# Fitting a minibinder to an IrrE N-terminal-like domain

How can a small helical protein grip a surface where hydrocarbon side chains lie among polar groups? Covering hydrocarbon is favorable, but stripping water from a polar group carries a cost unless a new partner takes its place. That is the problem posed by this site of strands and loops on an IrrE N-terminal-like domain-containing protein from Dellaglioa.

Target sequence: MSMYLEIKDTLLSIAAKNNITVIENEMLTADNPDIAVINNRGILMNVNASTDVSYLYRMAHELSHILYGDSDSQTAYQFSPYSRKKEEINAHRNAIKLLMSIQMPTNPNTFMEYYNVPEWLLSDVEREFKKQLD

Starting binder, 71 residues: MTKKDKERRENYLAYIDYFLENFPDLPKLAKKVKKLKKKLEKNPDFSKLSKKDRILLGVVIFLVLEKEEKK

This is the structural model for those sequences.
């Protein structure tokens, strides 16, 4: 089984264990985002997304919104710009942590290249890599 | 409007209509979705939808598909 499929199967297993619904959707146009639907504990992945960031990283990022994010249980279907903005930074950091725990990279640059992680996150990847070396 | 754009608009409107008919317990969301419906009926070009509109469309599609999976 390829490394891609092993990581994807692990992410889907984590979602199932945590009662998170993952829908991989082919009907949205390329300019639509992946989304986390907090109150339904679900993510909608846009298979057609026109982004360089790898599918696996995007899946881990959306899962991190639900696994580790602050939910606003008072707001059933809201993606607050303020909460989501702060939440986006945390989701990146938690996605990096999650993916490294599934498969430890050789070094931070191999992680950046494999997942096509946005360059501004390099310091976060370096920091997490150092943490997980222990 | 291209033939592909017309088909996409019709598909999205079908999901929206399903949501509005089958999720009566979400009136605050339904109000936002009705506004989205009017935008899609007037404007065939999805590139002109705001980021919030695109997220709302994704939420509607998720809810409809989730409901269908649980049948």
């Amino acid at each position: 089984m390829s490394m891609y499929l092993e990581i994807k199967d692990t992410l889907l297993s984590i979602a199932a264990k945590n009662n998170i619904t993952v829908i991989e959707n082919e009907m949205l146009t390329a300019d639509n985002p992946d989304i986390a639907v907090i109150n339904n504990r679900g993510i909608l992945m846009n298979v057609n997304a026109s982004t360089d960031v790898s599918y696996l990283y995007r899946m881990a990022h959306e899962l991190s919104h639900i696994l580790y994010g602050d939910s606003d249980s008072q707001t059933a279907y809201q993606f607050s710009p303020y909460s989501r903005k702060k939440e986006e930074i945390n989701a990146h950091r938690n996605a990096i942590k999650l993916l490294m725990s599934i498969q430890m990279p050789t070094n931070p640059n191999t992680f950046m290249e494999y997942y096509n992680v946005p360059e501004w996150l390099l310091s976060d990847v370096e920091r997490e890599f150092k943490k997980q070396l222990d | 409007m291209t033939k592909k754009d017309k088909e996409r608009r019709e598909n999205y409107l079908a999901y929206i209509d399903y949501f509005l008919e089958n999720f009566p317990d979400l009136p605050k969301l339904a109000k936002k979705v009705k506004k989205l419906k009017k935008k899609l009926e007037k404007n065939p070009d999805f590139s002109k939808l705001s980021k919030k509109d695109r997220i709302l469309l994704g939420v509607v599609i998720f809810l409809v598909l989730e409901k269908e999976e649980k049948k």

Every structure and outcome here is a computed prediction, with no experimental check. Each design makes replacements in the binder and is compared with the template, the best design up to that point.

## 1. I55R

Does I55R, in helix 3, reduce affinity for the target?

Prediction: No, affinity seems to increase. I55 only grazes the target's I35, whereas R55 lies against I35, A76 and Q78. Arginine's long hydrocarbon stem probably supplies reach while its charged tip can stay wet. This design becomes the template.

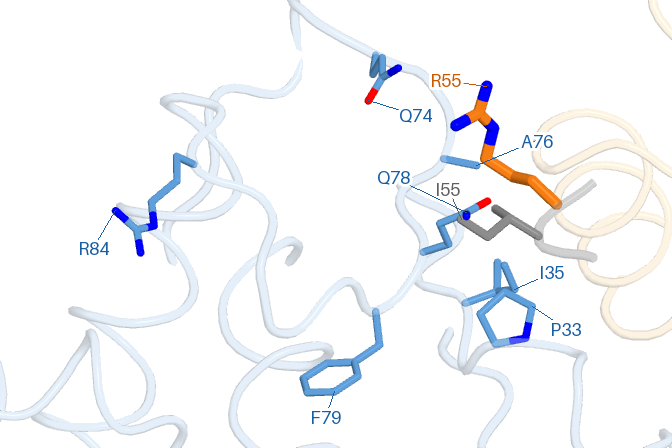
I55R, with the old side chain in gray, the new one in orange and target residues, including I35, A76 and Q78, in blue. Here and below, any dashes link polar atoms that lie close in one sampled model; the text counts only contacts that most of the models share.

## 2. F62K

What is the expected outcome of F62K, also in helix 3?

Prediction: Probably much weaker binding. F62 covers the target's T21, I23, V37, N40, G42, I43 and L44, and with lysine no reliable binding arrangement emerges. A flexible, charged chain is presumably a poor substitute for a flat ring on this largely nonpolar patch.

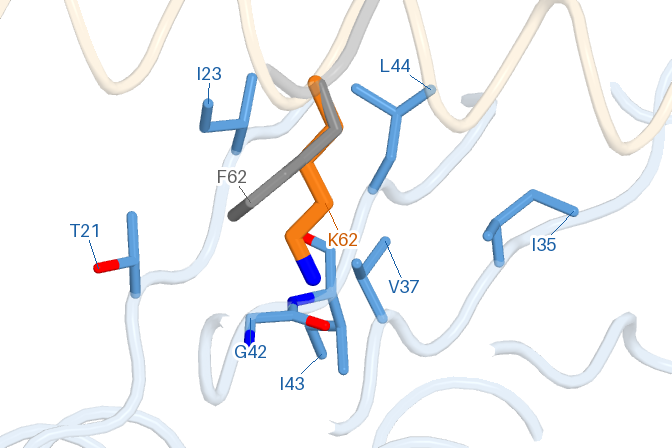
F62K laid onto the template's pose, near target I23, V37 and L44.

## 3. K51H

Is the K51H design a better binder than the template?

Prediction: No, they are about on par. In helix 3, K51 skims the target's Q78, while H51 hydrogen-bonds to it, including through the backbone. Meanwhile, binder Y12 loses its packing on target L28 and its bond to the T29 backbone. Gains and losses may cancel, and we keep K51.

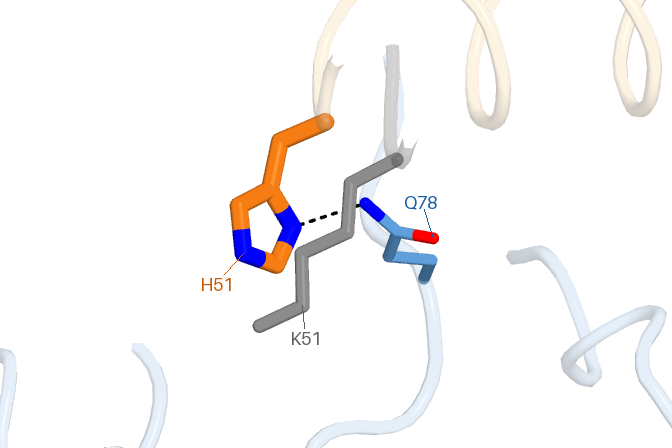
K51H beside target Q78.

## 4. R8Y

Does R8Y, in helix 1, weaken binding?

Prediction: No, binding seems to strengthen. R8 rests on the target's T29, while Y8 spreads across M27, L28 and T29. A broad ring likely suits the methionine and leucine of this loop. Binder V59 also gains contact with target V37, and we carry Y8 forward.

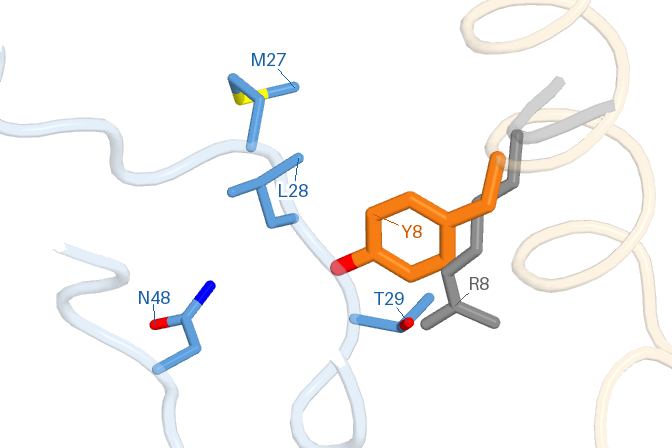
R8Y against target M27, L28 and T29.

## 5. F46Y, I61M, F62Y and E66I

What should we expect from F46Y in a loop, together with I61M, F62Y and E66I in helix 3?

Prediction: Probably greatly diminished binding, with no dependable pose. In the template, I61 sits on the target's L28 and L44, F62 covers its patch, and F46 and E66 make only glancing contact. Burying a new hydroxyl at position 62 could be costly, but we cannot separate these replacements. The template stands.

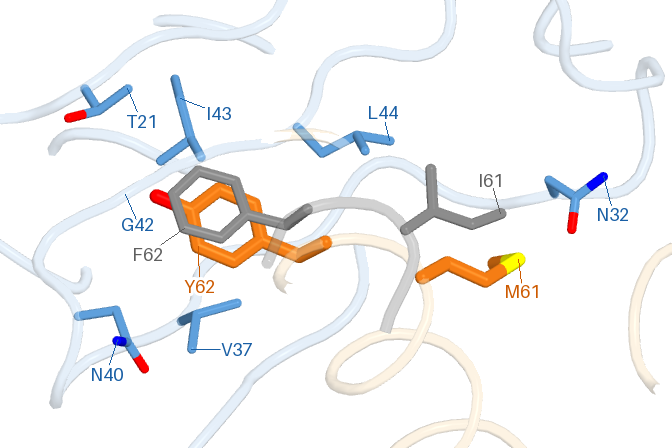
F62Y and I61M near target V37, I43 and L44.

## 6. F62P

Does F62P make a better binder than the template?

Prediction: No, a far poorer one. The binder can no longer be placed with confidence. Proline lacks the reach to span the target's strands as F62 does, and it may also distort helix 3 because it has no backbone NH to donate.

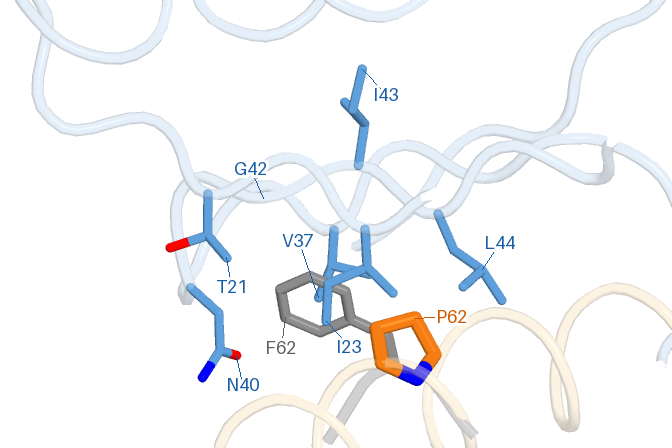
F62P laid onto the template's pose, near target I23, V37 and L44.

## 7. F62W

Does F62W reduce affinity?

Prediction: Yes, affinity seems to fall sharply. Tryptophan is aromatic and largely nonpolar, yet no convincing complex forms. The patch around the target's I23, V37 and L44 apparently selects for size and shape as well, so we keep phenylalanine.

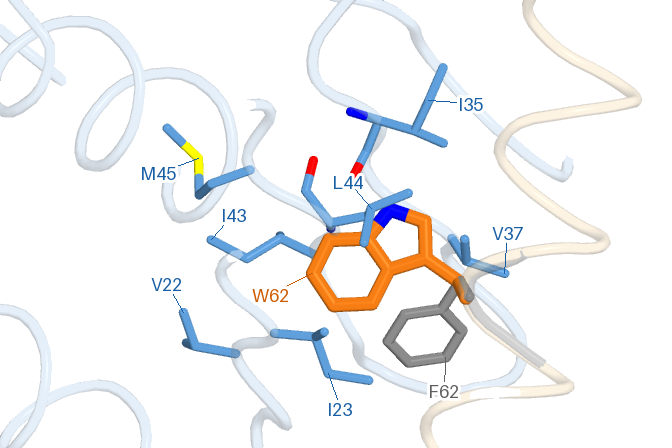
F62W laid onto the template's pose, near target I23, I35, V37 and L44.

## 8. Y8R, R55K, V59N and F62M

What is the likely result of combining Y8R, R55K, V59N and F62M?

Prediction: Probably much poorer binding, without a settled pose. The design gives up the ring on the target's M27 loop, the arginine on I35 and A76, the valine on V37 and the central phenylalanine. Methionine may be too pliable to stand in for that ring, though any of these replacements could contribute. We keep none.

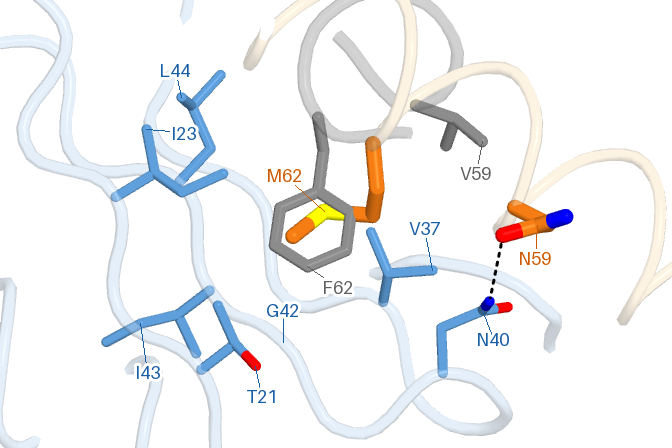
F62M and V59N near target I23, V37 and N40.

## 9. E69L

Does E69L, late in helix 3, improve on the template?

Prediction: Yes, it is the better binder. E69 hardly meets the target's I23, whereas L69 packs against it. Leucine is a natural neighbor for isoleucine, and this seems to outweigh the loss of binder V59's contact with target V37. L69 joins the template.

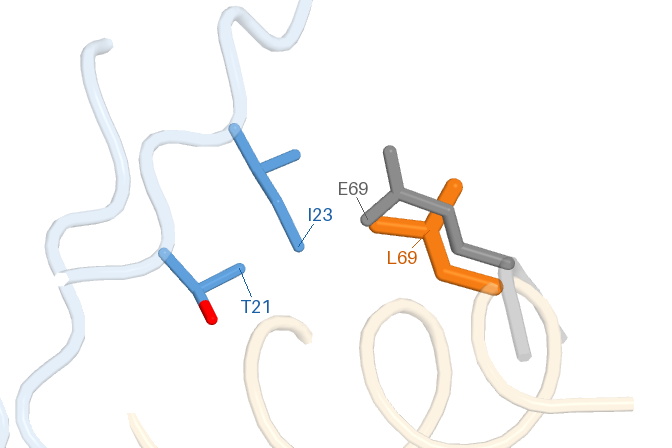
E69L beside target T21 and I23.

## 10. Y8R, L26E, F62W and L65I

Do Y8R, L26E, F62W and L65I together lower affinity?

Prediction: Yes, apparently by a wide margin, and no trustworthy pose remains. In the template, loop residue L26 has no steady target contact and L65 rests on the target's I23. F62W is harmful alone and Y8R undoes an earlier gain, so we learn little about the other replacements. The template is unchanged.

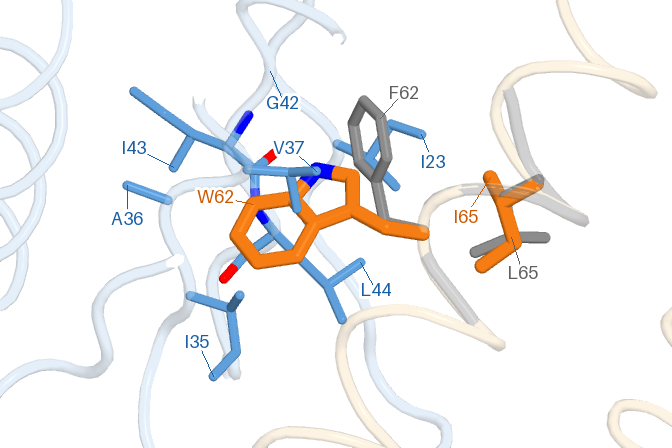
F62W and L65I laid onto the template's pose, near target I23, V37 and L44.

## 11. N11Y, K51R and R54Y

What outcome do we expect from N11Y in helix 1, with K51R and R54Y in helix 3?

Prediction: Probably improved binding. Y11 packs on the target's M27, which N11 only brushes, and R51 turns a faint contact with Q78 into a backbone hydrogen bond. Y54 gives up R54's salt bridge to target D31 but lies along D31, N32 and P33. Elsewhere, binder Y12 shifts its packing from L28 to T29, and R55 adds Q78.

Broader ring coverage may repay the lost charge pair, although the credit belongs to the set. All three replacements go forward.

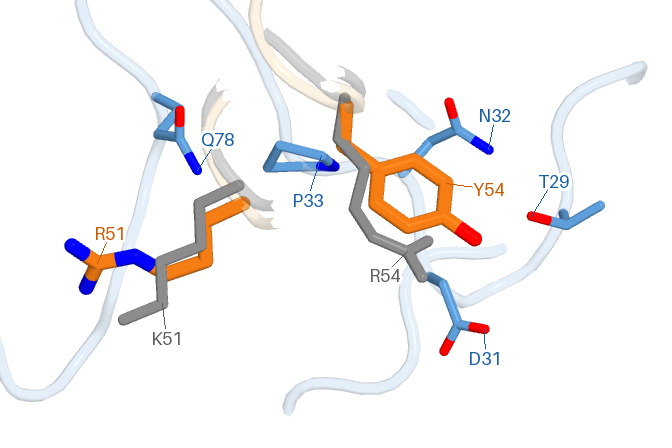
R54Y and K51R with target D31, N32, P33 and Q78.

## 12. T2S, F46I, R55I and L65E

Is a design with T2S, F46I, R55I and L65E better than the template?

Prediction: No, it is a much poorer binder. The loop replacements at 2 and 46 change little at the interface. I55, however, only grazes the target's I35 and leaves A76 and Q78, while E65 puts a charge against nonpolar I23. Both are plausible causes. Binder Y8, Y12 and R51 also lose contacts with M27, T29 and Q78, respectively. We keep the template.

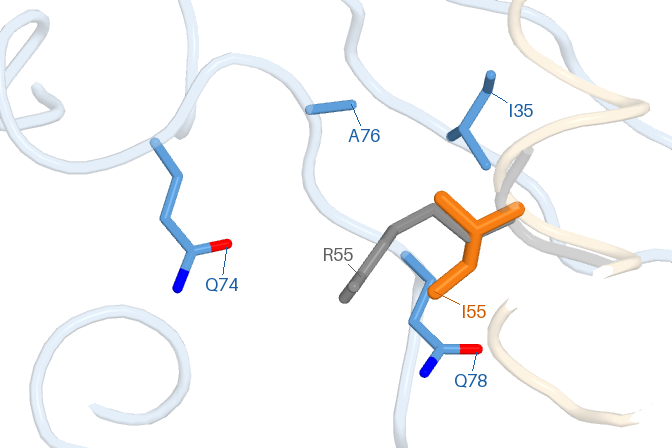
R55I near target I35, A76 and Q78.

## 13. Y12F, I16L, L65I and E66D

Is affinity reduced by Y12F and I16L in helix 1, with L65I and E66D in helix 3?

Prediction: No, it seems to rise. F12 still packs on the target's T29 but lacks Y12's hydrogen bonds to T29 and N32. Position 16 stays off the interface, and I65 keeps L65's contact with I23. D66 drops E66's bond to target N40, and F62 loses touch with N40 too. These contacts do not explain the gain, but the design becomes our template.

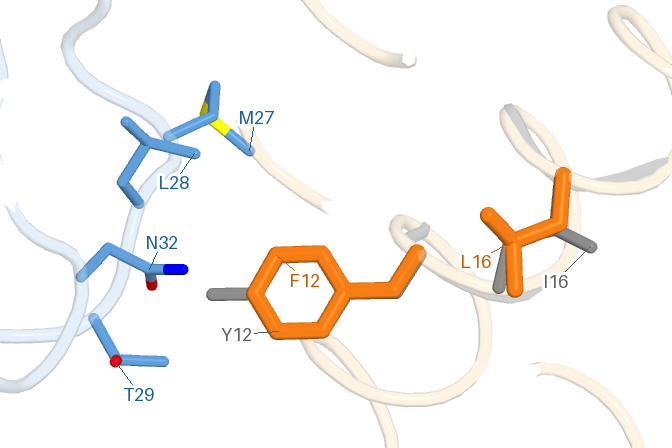
Y12F and I16L, shown with target L28, T29 and N32.

## 14. F62M and L63N

How is binding expected to respond to F62M with L63N?

Prediction: It probably weakens greatly, leaving no credible pose. The template's F62 covers the target's strands, and neighboring L63 leans on N40. Losing the ring is the likelier cause given the earlier designs, but asparagine may also destabilize helix 3. Neither replacement stays.

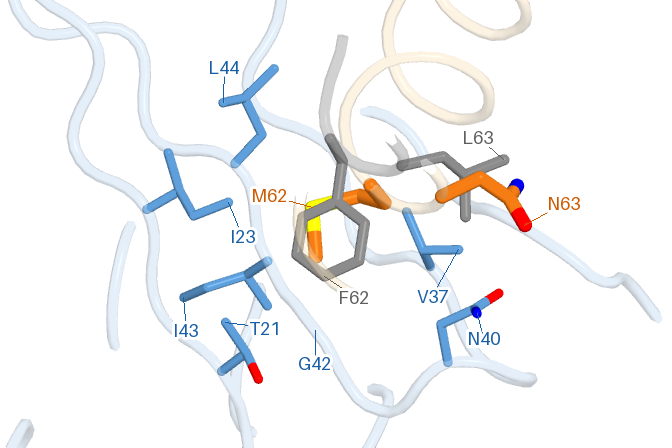
F62M and L63N laid onto the template's pose, near target I23, V37 and N40.

## 15. A14K and Y15Q

Do A14K and Y15Q, in helix 1, give a better binder?

Prediction: Yes, they do. Neither position holds a steady target contact in the template or in this design, so the interface offers no explanation. Polar, helix-friendly side chains might suit the binder's own surface. Both enter the template.

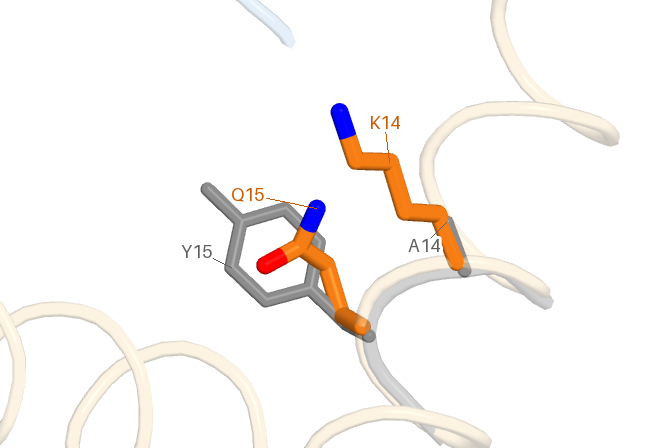
Y15Q and A14K, with no target residue close enough to be drawn.

## 16. L57F and D66H

Do L57F and D66H, in helix 3, cost affinity?

Prediction: Yes, seemingly a great deal. L57 skims the target's N32, and F57 skims both L28 and N32. H66 packs on T21, which D66 only brushes, and binder F62 regains N40. The added contacts do not account for the decline, though bulkier side chains might strain the fit. We retain L57 and D66.

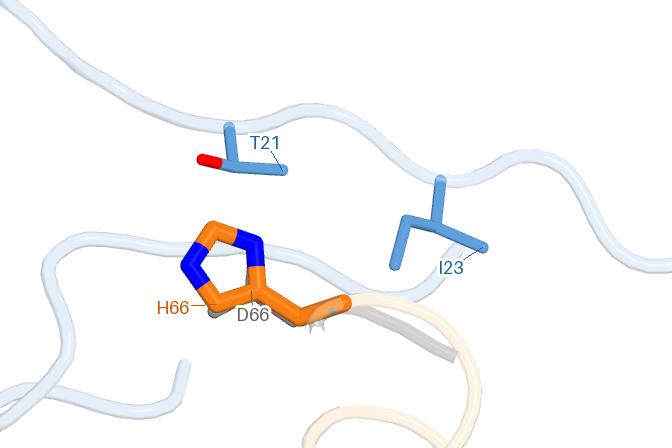
D66H beside target T21 and I23.

## 17. F12I, R51E, L63A and D66Y

What do we expect from F12I, R51E, L63A and D66Y?

Prediction: Probably far weaker binding, with no well-defined complex. The design removes the ring on the target's L28 and T29, reverses the charge of the residue bonded to Q78, shortens the side chain on N40 and adds bulk near T21 and I23. No single cause can be assigned, and the template stays.

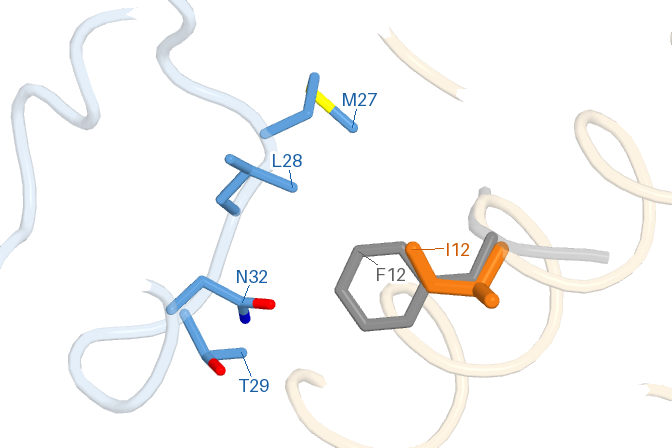
F12I near target L28, T29 and N32.

## 18. L57A

Does the L57A design bind better than the template?

Prediction: No, it is a poorer binder. A57 loses L57's light touch on the target's N32. Binder F12 leaves T29 and R55 leaves I35, although F46 gains T29 and V59 gains V37. Since phenylalanine also accompanies a decline here, leucine may be the right size to support the surrounding interface. We keep it.

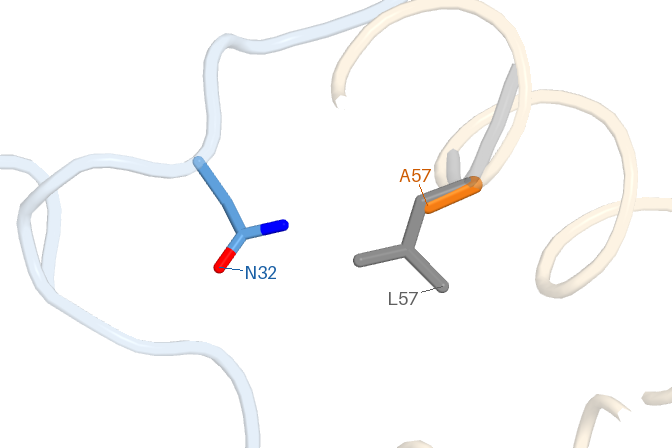
L57A near target N32.

## What this target wants

The best design overall is design 15, predicted to bind far better than the start and with a confidently modelled interface.

Final binder: MTKKDKEYREYFLKQLDYFLENFPDLPKLAKKVKKLKKKLEKNPDFSKLSRKDYRLLGVVIFLVIDKELKK

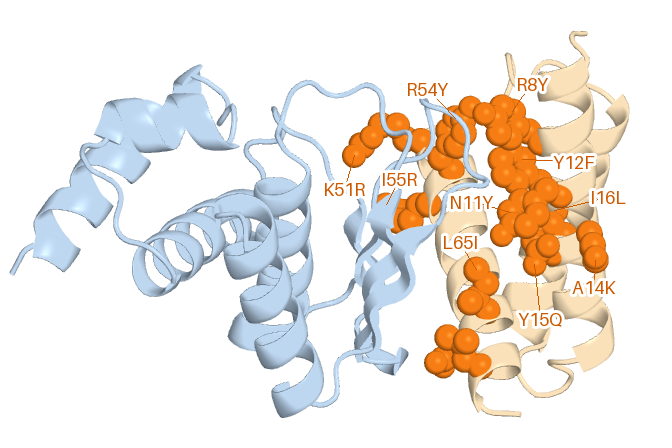
The final complex, with the target in pale blue, the binder in pale orange and side chains that differ from the start as orange spheres.

The predictions favor phenylalanine at binder position 62, over the target's T21, I23, V37, G42 and I43. Around it they favor aliphatic side chains: I61 on target L44, L63 on N40, and I65 and L69 on I23.

Along the target's loop from M27 to P33, the preference is for aromatic rings. Y8 has support from a single replacement, while Y11, F12 and Y54 arrive in groups, and Y11 also hydrogen-bonds to target N25 in the final model. Toward the target's I35, A76 and Q78, the predictions favor the reach of R55, with R51 making a backbone hydrogen bond to Q78.

They argue against lysine, proline or tryptophan at 62 and alanine at 57. Less directly, they discourage tyrosine or methionine at 62, a charge at 65 and extra bulk at 57 and 66. On this surface, well-fitted packing appears to count for more than added hydrogen bonds.